Mutating a nanobody against a PRD domain-containing protein from Bacillaceae

Target sequence: MTTIKERLDILKAGDVISSEASTIAEQAVQRLSSQTQKPLPQNKVEMFVTHLASALTRISRRNSIDAPPGELISEIEKSDLLQVAKREISWIQSNWAEEIPQSEIAFLKIHYVSIFQEIKKEEI

Starting nanobody binder, numbered sequentially: QLQLVESGGGLVQAGGSMRLSCAASGTISHYEVGWHRQAPGKQRELVAKILLGKAYYDDSVKGRFTISRDNTKNTVYLQMNSLKVEDTAVYYCAAIDFLYGFREYWGQGTQVTVSS

Here is the predicted structure of the unmutated complex.
């Protein structure tokens, strides 16, 4: 339970992420929790929250990263879970002052689709 | 591509100690590194992990095992004390890029056998 908050606090203390990015990342995890009664996949959520907070911090510092491999992007764009991933990314964008680059959106799609796939698998 | 090589495993009597090493082929400072183990017929389970100098342990090893990292040698250690027969397993090192969050690298494993 305290692992996500403690993780973000470690990253803030190490100057890896900003306080603003940490706040949004924690809220994004809370939104995931509200969508299921089952425990979230802890390892995937830890990687997601770390990546999101780092990405938002990069964006505010005008740093860029390379997009994921094109084959992986193509696979994710075919997923039946893409629309729920896009909904969550839209929420992040409406709560962040800077525009999120497509390279970062692609990584967020990968994370969200992976998490939602695991939640769906557990519900069946 | 990061390569991980585990070493230091072998046979040890219950109550004994052993140190495992995980040597990385490159810089690991922005990775979360962990030790996992898999006993015969069981699923692989997390034993310990370290993020920016903060260590986390499974309850079954807390107080007996210590994870540490030497970034100048790109190496992560697992000091195992008060070993029990139940600790017998193949131990794997894993590294996950905590900045980007979806690339995982795994070693090939090292056998630890604890005899009674």
């Amino acid at each position: 339970m305290t692992t996500i908050k403690e993780r973000l606090d470690i990253l803030k203390a190490g100057d890896v992420i900003s306080s603003e990015a940490s706040t949004i990342a924690e809220q994004a995890v809370q939104r995931l929790s509200s969508q299921t009664q089952k425990p979230l996949p802890q390892n995937k959520v830890e990687m997601f929250v770390t990546h999101l907070a780092s990405a938002l911090t990069r964006i505010s510092r005008r740093n860029s990263i390379d997009a994921p491999p094109g084959e992986l992007i193509s696979e994710i764009e075919k997923s039946d879970l893409l629309q729920v991933a896009k909904r969550e990314i839209s929420w992040i964008q409406s709560n962040w002052a800077e525009e999120i680059p497509q390279s970062e959106i692609a990584f967020l799609k990968i994370h969200y689709v992976s998490i939602f796939q695991e939640i769906k698998k557990e519900e069946i | 591509q990061l390569q991980l090589v585990e070493s230091g495993g072998g046979l040890v009597q219950a109550g004994g100690s052993m140190r495992l090493s995980c040597a990385a082929s490159g810089t690991i400072s922005h990775y979360e590194v962990g030790w996992h183990r898999q006993a015969p017929g069981k699923q692989r389970e997390l034993v310990a992990k370290i993020l920016l100098g903060k260590a986390y342990y499974d309850d079954s090893v807390k107080g007996r095992f210590t994870i540490s990292r030497d970034n100048t040698k790109n190496t992560v250690y697992l000091q195992m004390n008060s070993l029990k027969v139940e600790d017998t397993a193949v131990y794997y090192c894993a590294a996950i890029d905590f900045l980007y969050g979806f690339r995982e690298y795994w070693g090939q494993g090292t056998q630890v056998t604890v005899s009674s």

The structures and binding effects here are model predictions, and experiments might show something different.

Round 1. Tighter or looser binding after Arg103→Tyr in the binder's CDR3? Prediction: tighter. The arginine has no lasting contact, and the tyrosine only grazes target Phe107. Meanwhile, binder Phe102 gains packing against target Ile110, and binder Phe98 leaves target Thr50. Any benefit may therefore be indirect, through the way the loop settles. This becomes the working design.

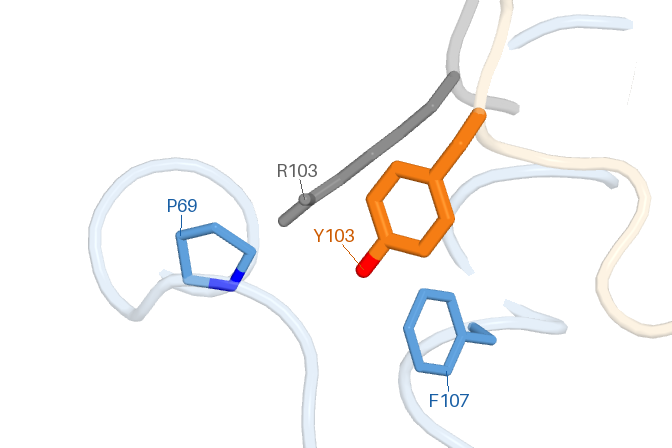
Arg103→Tyr, with the old side chain in gray, the new one in orange, and target Pro69 and Phe107 in blue. In every panel, a dashed line is a polar contact in that particular model; the text follows the consensus of the predictions, so the two can differ.

Round 2. How does Tyr56→Asp in CDR2 affect recognition of the target? Prediction: recognition improves. The tyrosine rests against target Thr2 and Ile10. Aspartate gives up Ile10, lies against Met1 and Thr2, and hydrogen-bonds to both the backbone and side chain of Thr2. A compact hydrogen-bond acceptor seems to suit this end of the target chain, and the mutation is kept.

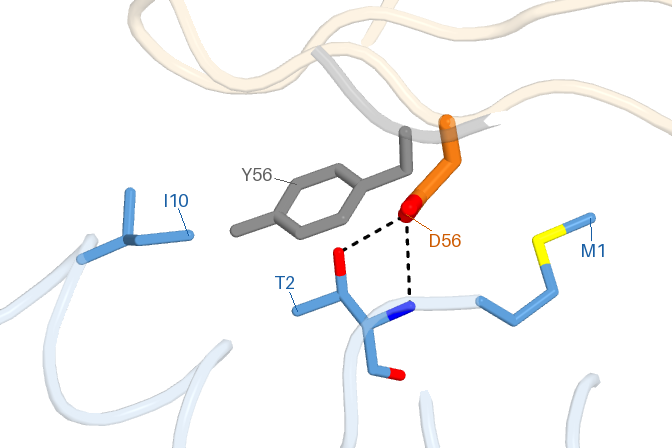
Tyr56→Asp, with target Met1, Thr2 and Ile10.

Round 3. Does Asp56→Asn in the binder strengthen, weaken or preserve binding? Prediction: it weakens binding. Although similar in size, asparagine holds none of aspartate's contacts with target Met1 and Thr2, suggesting that the charged carboxylate matters. New packing of binder Leu52 on target Val16 and binder Ile96 on target Met47 apparently cannot compensate. Asp56 stays.

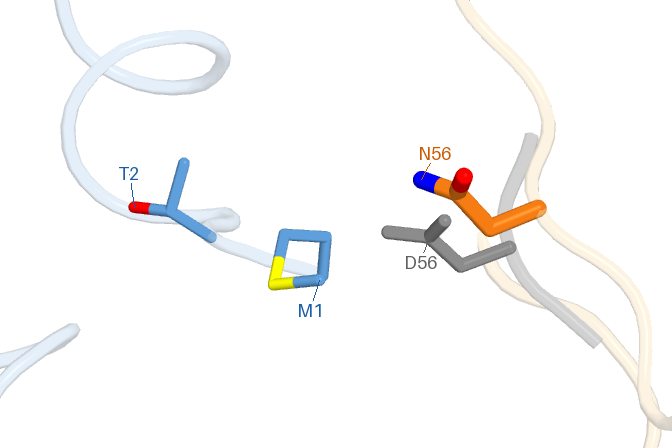
Asp56→Asn, with target Met1 and Thr2.

Round 4. Does Leu99→Asp in CDR3 help or harm binding? Prediction: neither, really. Leucine hydrogen-bonds through its backbone to target Arg58. Aspartate keeps that bond, adding a backbone bond to target His51 and a salt bridge with Arg58. The cost of stripping water from the charges may cancel their attraction. The working design keeps Leu99.

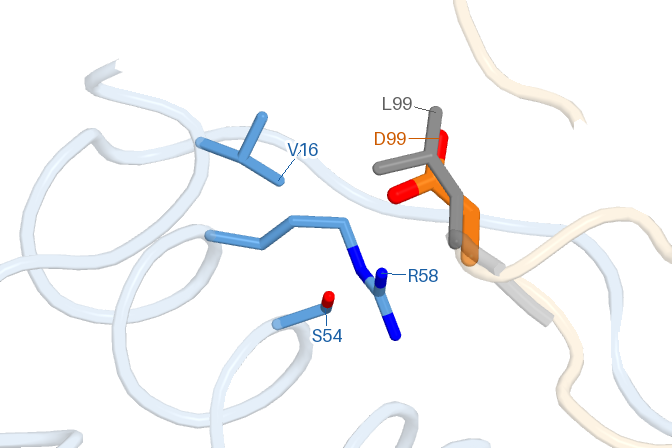
Leu99→Asp, with target Val16, Ser54 and Arg58.

Round 5. How does Tyr100→Arg in CDR3 look for binding? Prediction: unremarkable, with binding about unchanged. Arginine retains the backbone hydrogen bond to target His51, adds one to His111, and trades packing on Ile65 for packing on His51. Binder Phe102 loses its contact with target His111. Gains and losses plausibly balance, and the mutation is set aside.

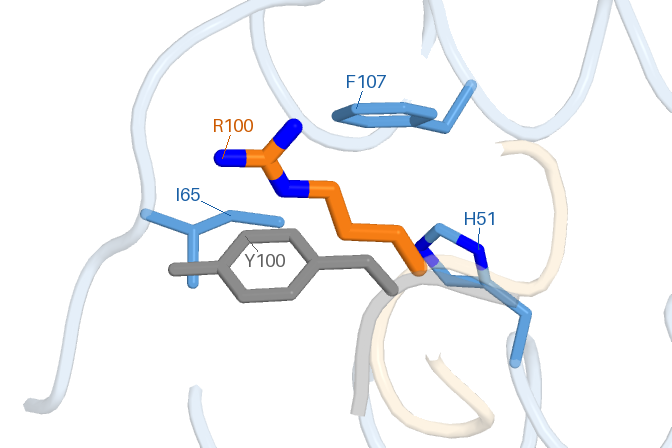
Tyr100→Arg, with target His51, Ile65 and Phe107.

Round 6. Tighter or looser binding after Asp56→Thr in CDR2? Prediction: looser. Threonine still hydrogen-bonds to target Thr2, but loses the bond to its backbone and the packing against Met1 and Thr2. Binder Leu52 gains contact with target Val16, while binder Phe98 loses a backbone bond to target Ser54. A hydroxyl seems only a partial substitute for the carboxylate, so Asp56 remains.

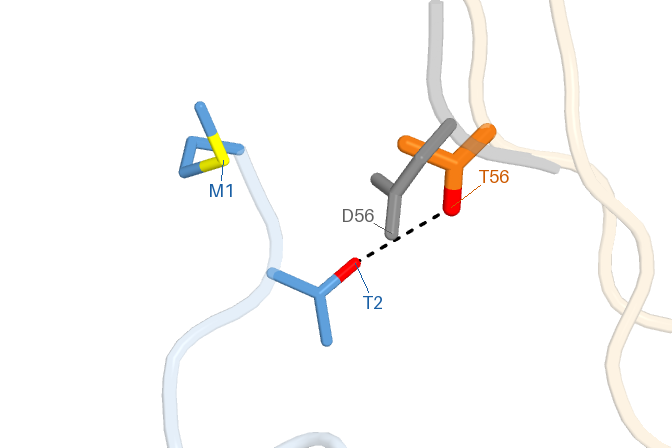
Asp56→Thr, with target Met1 and Thr2.

Round 7. What does Leu99→Phe in CDR3 do to recognition? Prediction: recognition looks essentially the same. The backbone hydrogen bond to target Arg58 persists, and the ring now reaches target Val16. That extra hydrophobic contact appears to be worth little, and the working design is unchanged.

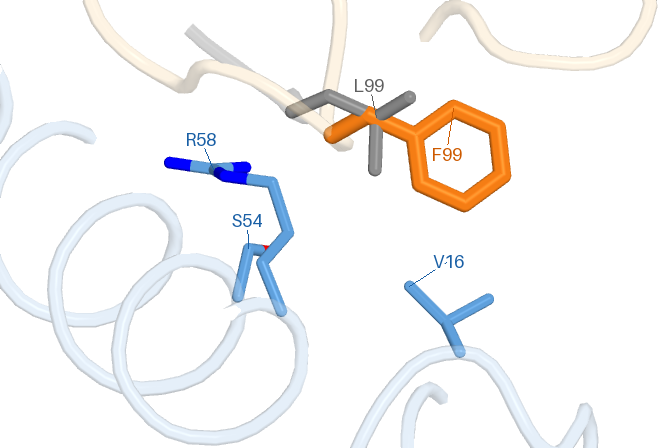
Leu99→Phe, with target Val16, Ser54 and Arg58.

Round 8. Would Leu99→Ile in the binder strengthen, weaken or preserve binding? Prediction: it preserves binding. Isoleucine makes the same backbone hydrogen bond to target Arg58. Since acidic, aromatic and branched replacements all fare alike, this position probably contributes mainly through its backbone. Leu99 is retained.

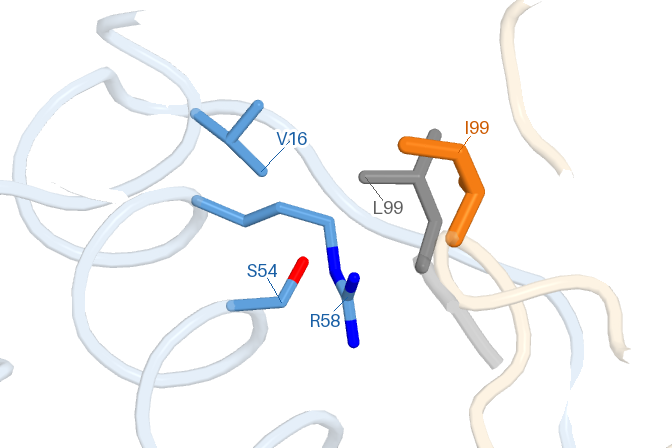
Leu99→Ile, with target Val16, Ser54 and Arg58.

Round 9. Does Leu51→Tyr in CDR2 help or harm binding? Prediction: it harms binding greatly. Leucine nestles against target Arg7, Ile10 and Leu11, whereas the tyrosine variant cannot be placed reliably on the target. A large ring with a polar tip may not fit this patch, though no dependable contacts confirm that. Leu51 stays.

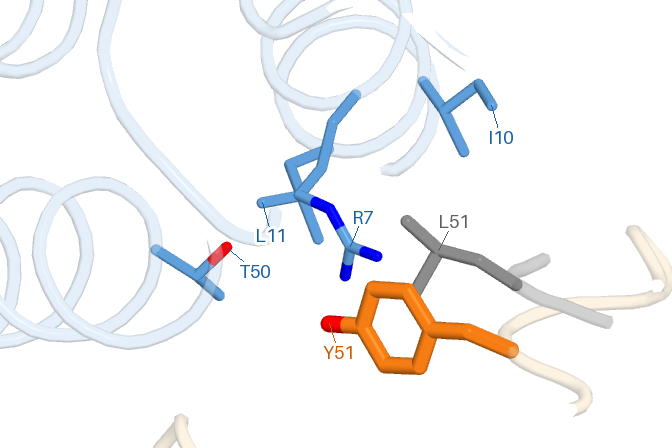
Leu51→Tyr, with target Arg7, Ile10, Leu11 and Thr50.

Round 10. How does Leu51→Ile in the binder look? Prediction: poor; binding deteriorates. Isoleucine only brushes target Arg7, Ile10 and Leu11, where leucine sits snugly, and binder Phe98 loses its backbone bond to target Ser54. The two side chains differ in where they branch, so shape seems to matter beyond hydrophobicity. The mutation is dropped.

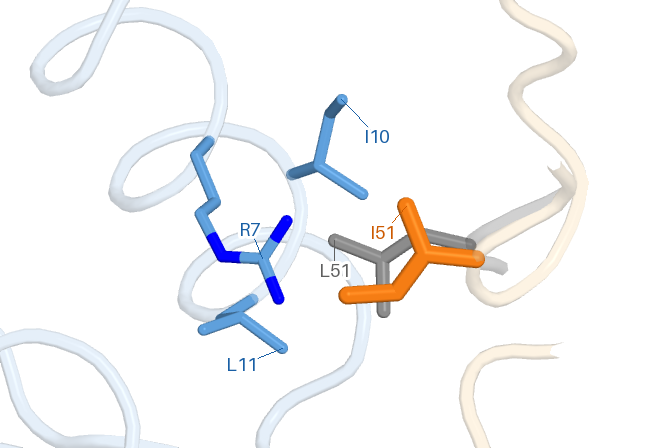
Leu51→Ile, with target Arg7, Ile10 and Leu11.

Round 11. Tighter or looser binding after Glu32→Trp in CDR1? Prediction: much looser. Glutamate forms a salt bridge with target Arg7, despite lying near the similarly charged target Glu46. With tryptophan, no trustworthy arrangement of the complex emerges. Lost charge, added bulk or both could be responsible. Glu32 remains.

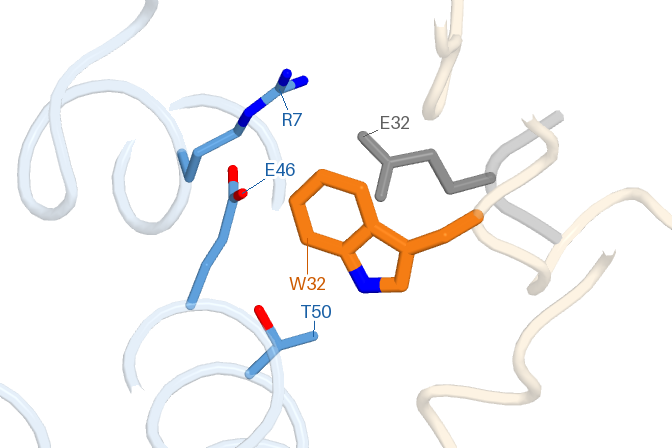
Glu32→Trp, with target Arg7, Glu46 and Thr50.

Round 12. How do Lys54→Val in CDR2 and Tyr100→Thr in CDR3 together affect recognition? Prediction: recognition improves. The binder shifts on the target. Where lysine touches target Ile10, valine also meets Thr2, Arg7 and Leu11. Threonine exchanges tyrosine's contacts with target His51 and Ile65 for packing against Leu72, Phe107 and Ile110. Binder Glu32 swaps its salt bridge with target Arg7 for contact with Met47. Binder Lys49 moves away from positively charged target Arg7 and hydrogen-bonds to Asn43, while binder Leu51 leaves target Ile10 and gains a backbone bond to Arg7. Smaller side chains may permit a closer fit, but neither mutation can be credited alone. Both enter the working design.

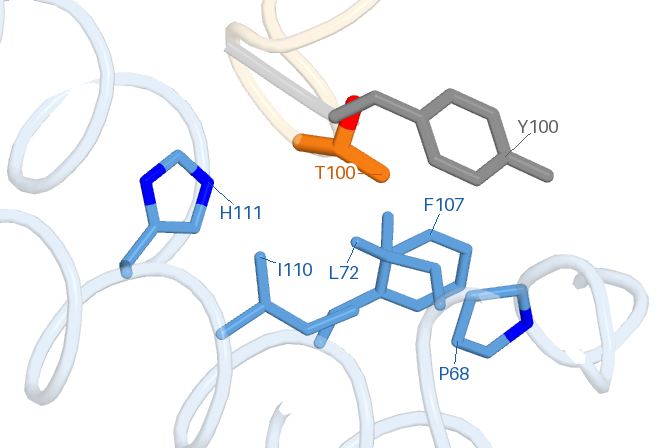
Tyr100→Thr, with the old binder laid onto the new pose beside target Pro68, Leu72, Phe107, Ile110 and His111.

Round 13. Does Asp56→Gly in CDR2 strengthen, weaken or preserve binding? Prediction: it weakens binding sharply. Besides holding target Met1 and Thr2, aspartate now forms a salt bridge with Arg7, albeit near Glu46. Glycine merely skims Met1. The binder shifts, undoing the contacts just gained by its Glu32, Lys49 and Leu51 and returning Lys49 toward target Arg7. Binder Glu32 regains its salt bridge and binder Leu46 reaches target Met1, but the lost polar anchor seems to outweigh both. Asp56 stays.

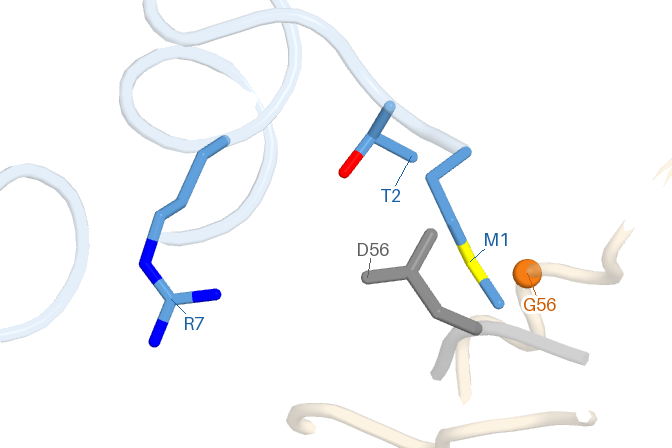
Asp56→Gly, with target Met1, Thr2 and Arg7.

Round 14. Do the binder mutations Leu51→Tyr and Tyr103→His together help or harm? Prediction: they harm binding greatly. In the working design, Leu51 contacts target Arg7, Glu46 and Thr50, and Tyr103 lies against target Pro69 and Leu72. The double mutant has no reliable placement. Given round 9, Tyr51 could be enough to explain this, leaving the effect of His103 unknown. Neither is kept.

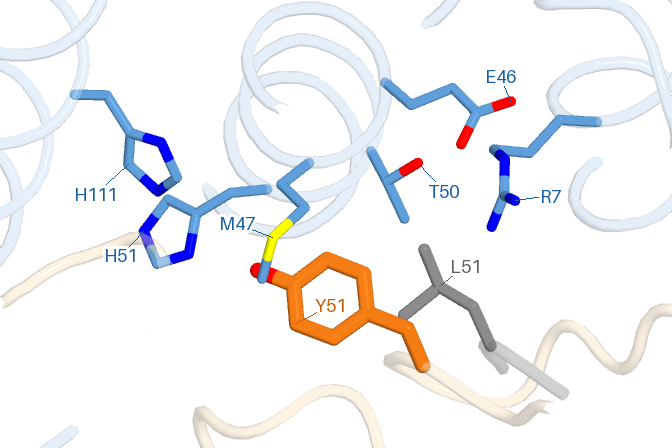
Leu51→Tyr, with target Arg7, Glu46, Met47, Thr50, His51 and His111.

Round 15. How does Phe98→Leu in CDR3 look for binding? Prediction: promising; binding improves. Leucine stays against target Thr50, releases Met47, and moves its backbone hydrogen bond from His111 to Ser54. The binder shifts, restoring its Glu32 salt bridge to target Arg7 and its Leu51 packing on target Ile10. In exchange, binder Lys49 again approaches target Arg7, and binder Glu32, Lys49 and Leu51 lose their round 12 gains. The smaller hydrophobic side chain may seat better against the target helix. Leu98 joins the working design.

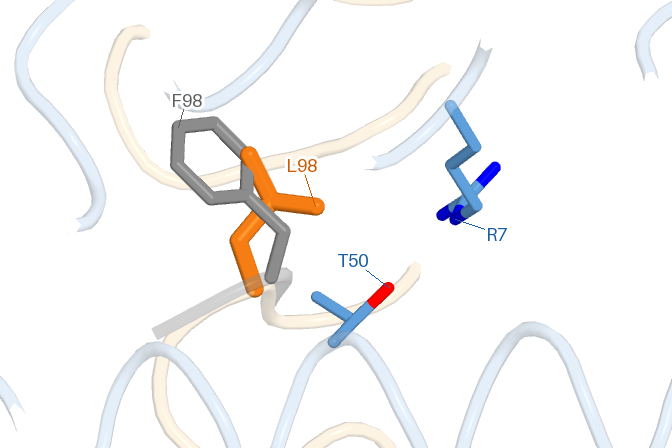
Phe98→Leu, with the old binder laid onto the new pose beside target Arg7 and Thr50.

Round 16. Tighter or looser binding after Phe102→Leu in CDR3? Prediction: looser. Phenylalanine spans target Leu72, Phe107 and Ile110, while leucine no longer reaches Leu72. This hydrophobic patch probably needs the breadth of the ring, and Phe102 is retained.

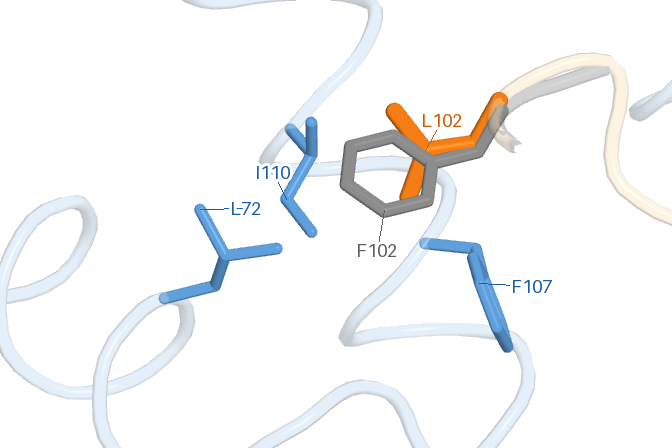
Phe102→Leu, with target Leu72, Phe107 and Ile110.

Round 17. What does Leu98→His in CDR3 do to recognition? Prediction: recognition suffers badly. Packing on target Thr50 and the backbone bond to Ser54 give way to glancing contact with Met47, His51 and His111. Binder Thr100 also loses its backbone bond to target His111. A polar ring seems ill suited to a site that accepts leucine or phenylalanine. Leu98 remains.

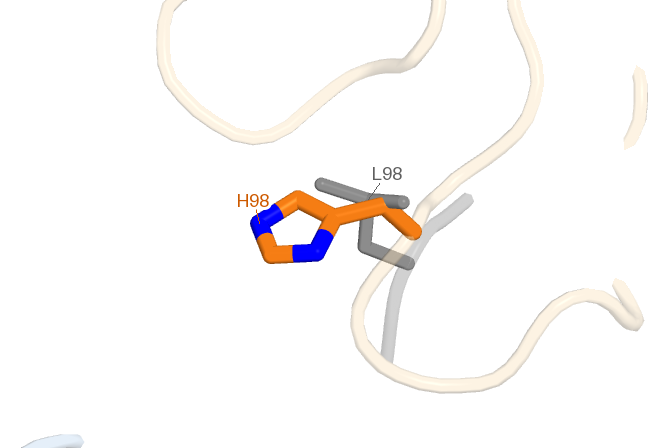
Leu98→His, with the old binder laid onto the new pose and no target residue close enough to draw.

Round 18. Does Tyr103→Trp in CDR3 strengthen, weaken or preserve binding? Prediction: it weakens binding sharply. Tyrosine rests on target Pro69 and Phe107; tryptophan keeps only Pro69. Binder Leu51, Ile96 and Thr100 lose packing on target Leu11, Met47 and Phe107, respectively, although binder Leu98 picks up target Leu11 and binder Thr100 gains a backbone bond to target His51. The larger ring may disturb the wider interface. Tyr103 stays.

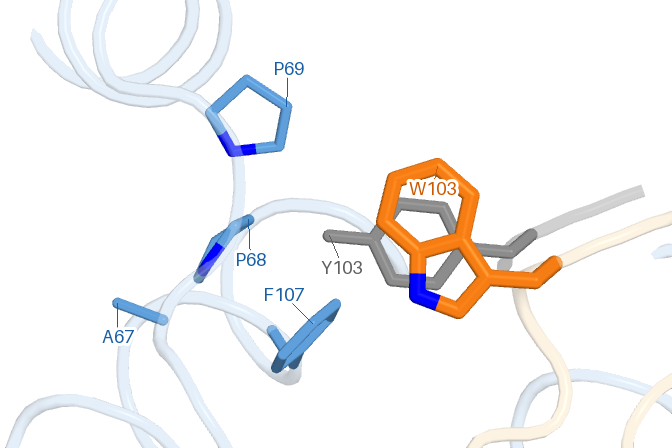
Tyr103→Trp, with target Ala67, Pro68, Pro69 and Phe107.

The best design carries Lys54→Val, Tyr56→Asp, Phe98→Leu, Tyr100→Thr and Arg103→Tyr. It is predicted to bind far better than the starting nanobody, with a confidently modelled interface.

Final sequence: QLQLVESGGGLVQAGGSMRLSCAASGTISHYEVGWHRQAPGKQRELVAKILLGVADYDDSVKGRFTISRDNTKNTVYLQMNSLKVEDTAVYYCAAIDLLTGFYEYWGQGTQVTVSS

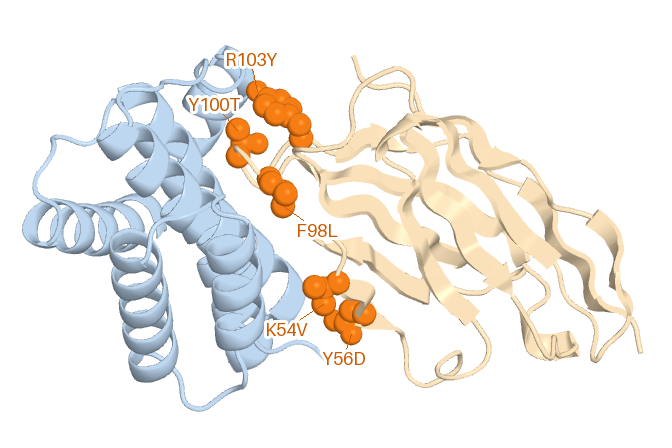
The whole final complex, with the target pale blue, the binder pale orange and side chains that differ from the start as orange spheres.

Near the target's N-terminus, the predictions favor a binder with Asp56 to hydrogen-bond to target Thr2, Leu51 to fit against target Arg7, Ile10 and Leu11, and Glu32 to pair with target Arg7. In CDR3, they favor a medium-sized hydrophobic Leu98 against target Thr50, an aromatic Phe102 across target Leu72, Phe107 and Ile110, and Tyr103 beside target Pro69 and Phe107. Compact binder residues Val54 and Thr100 are favored as a pair, while position 99 tolerates varied side chains. The binder changes to avoid, by these predictions, are neutral replacements for Asp56, extra bulk at 32, 51 or 103, altered branching at 51, histidine at 98, and a smaller side chain at 102.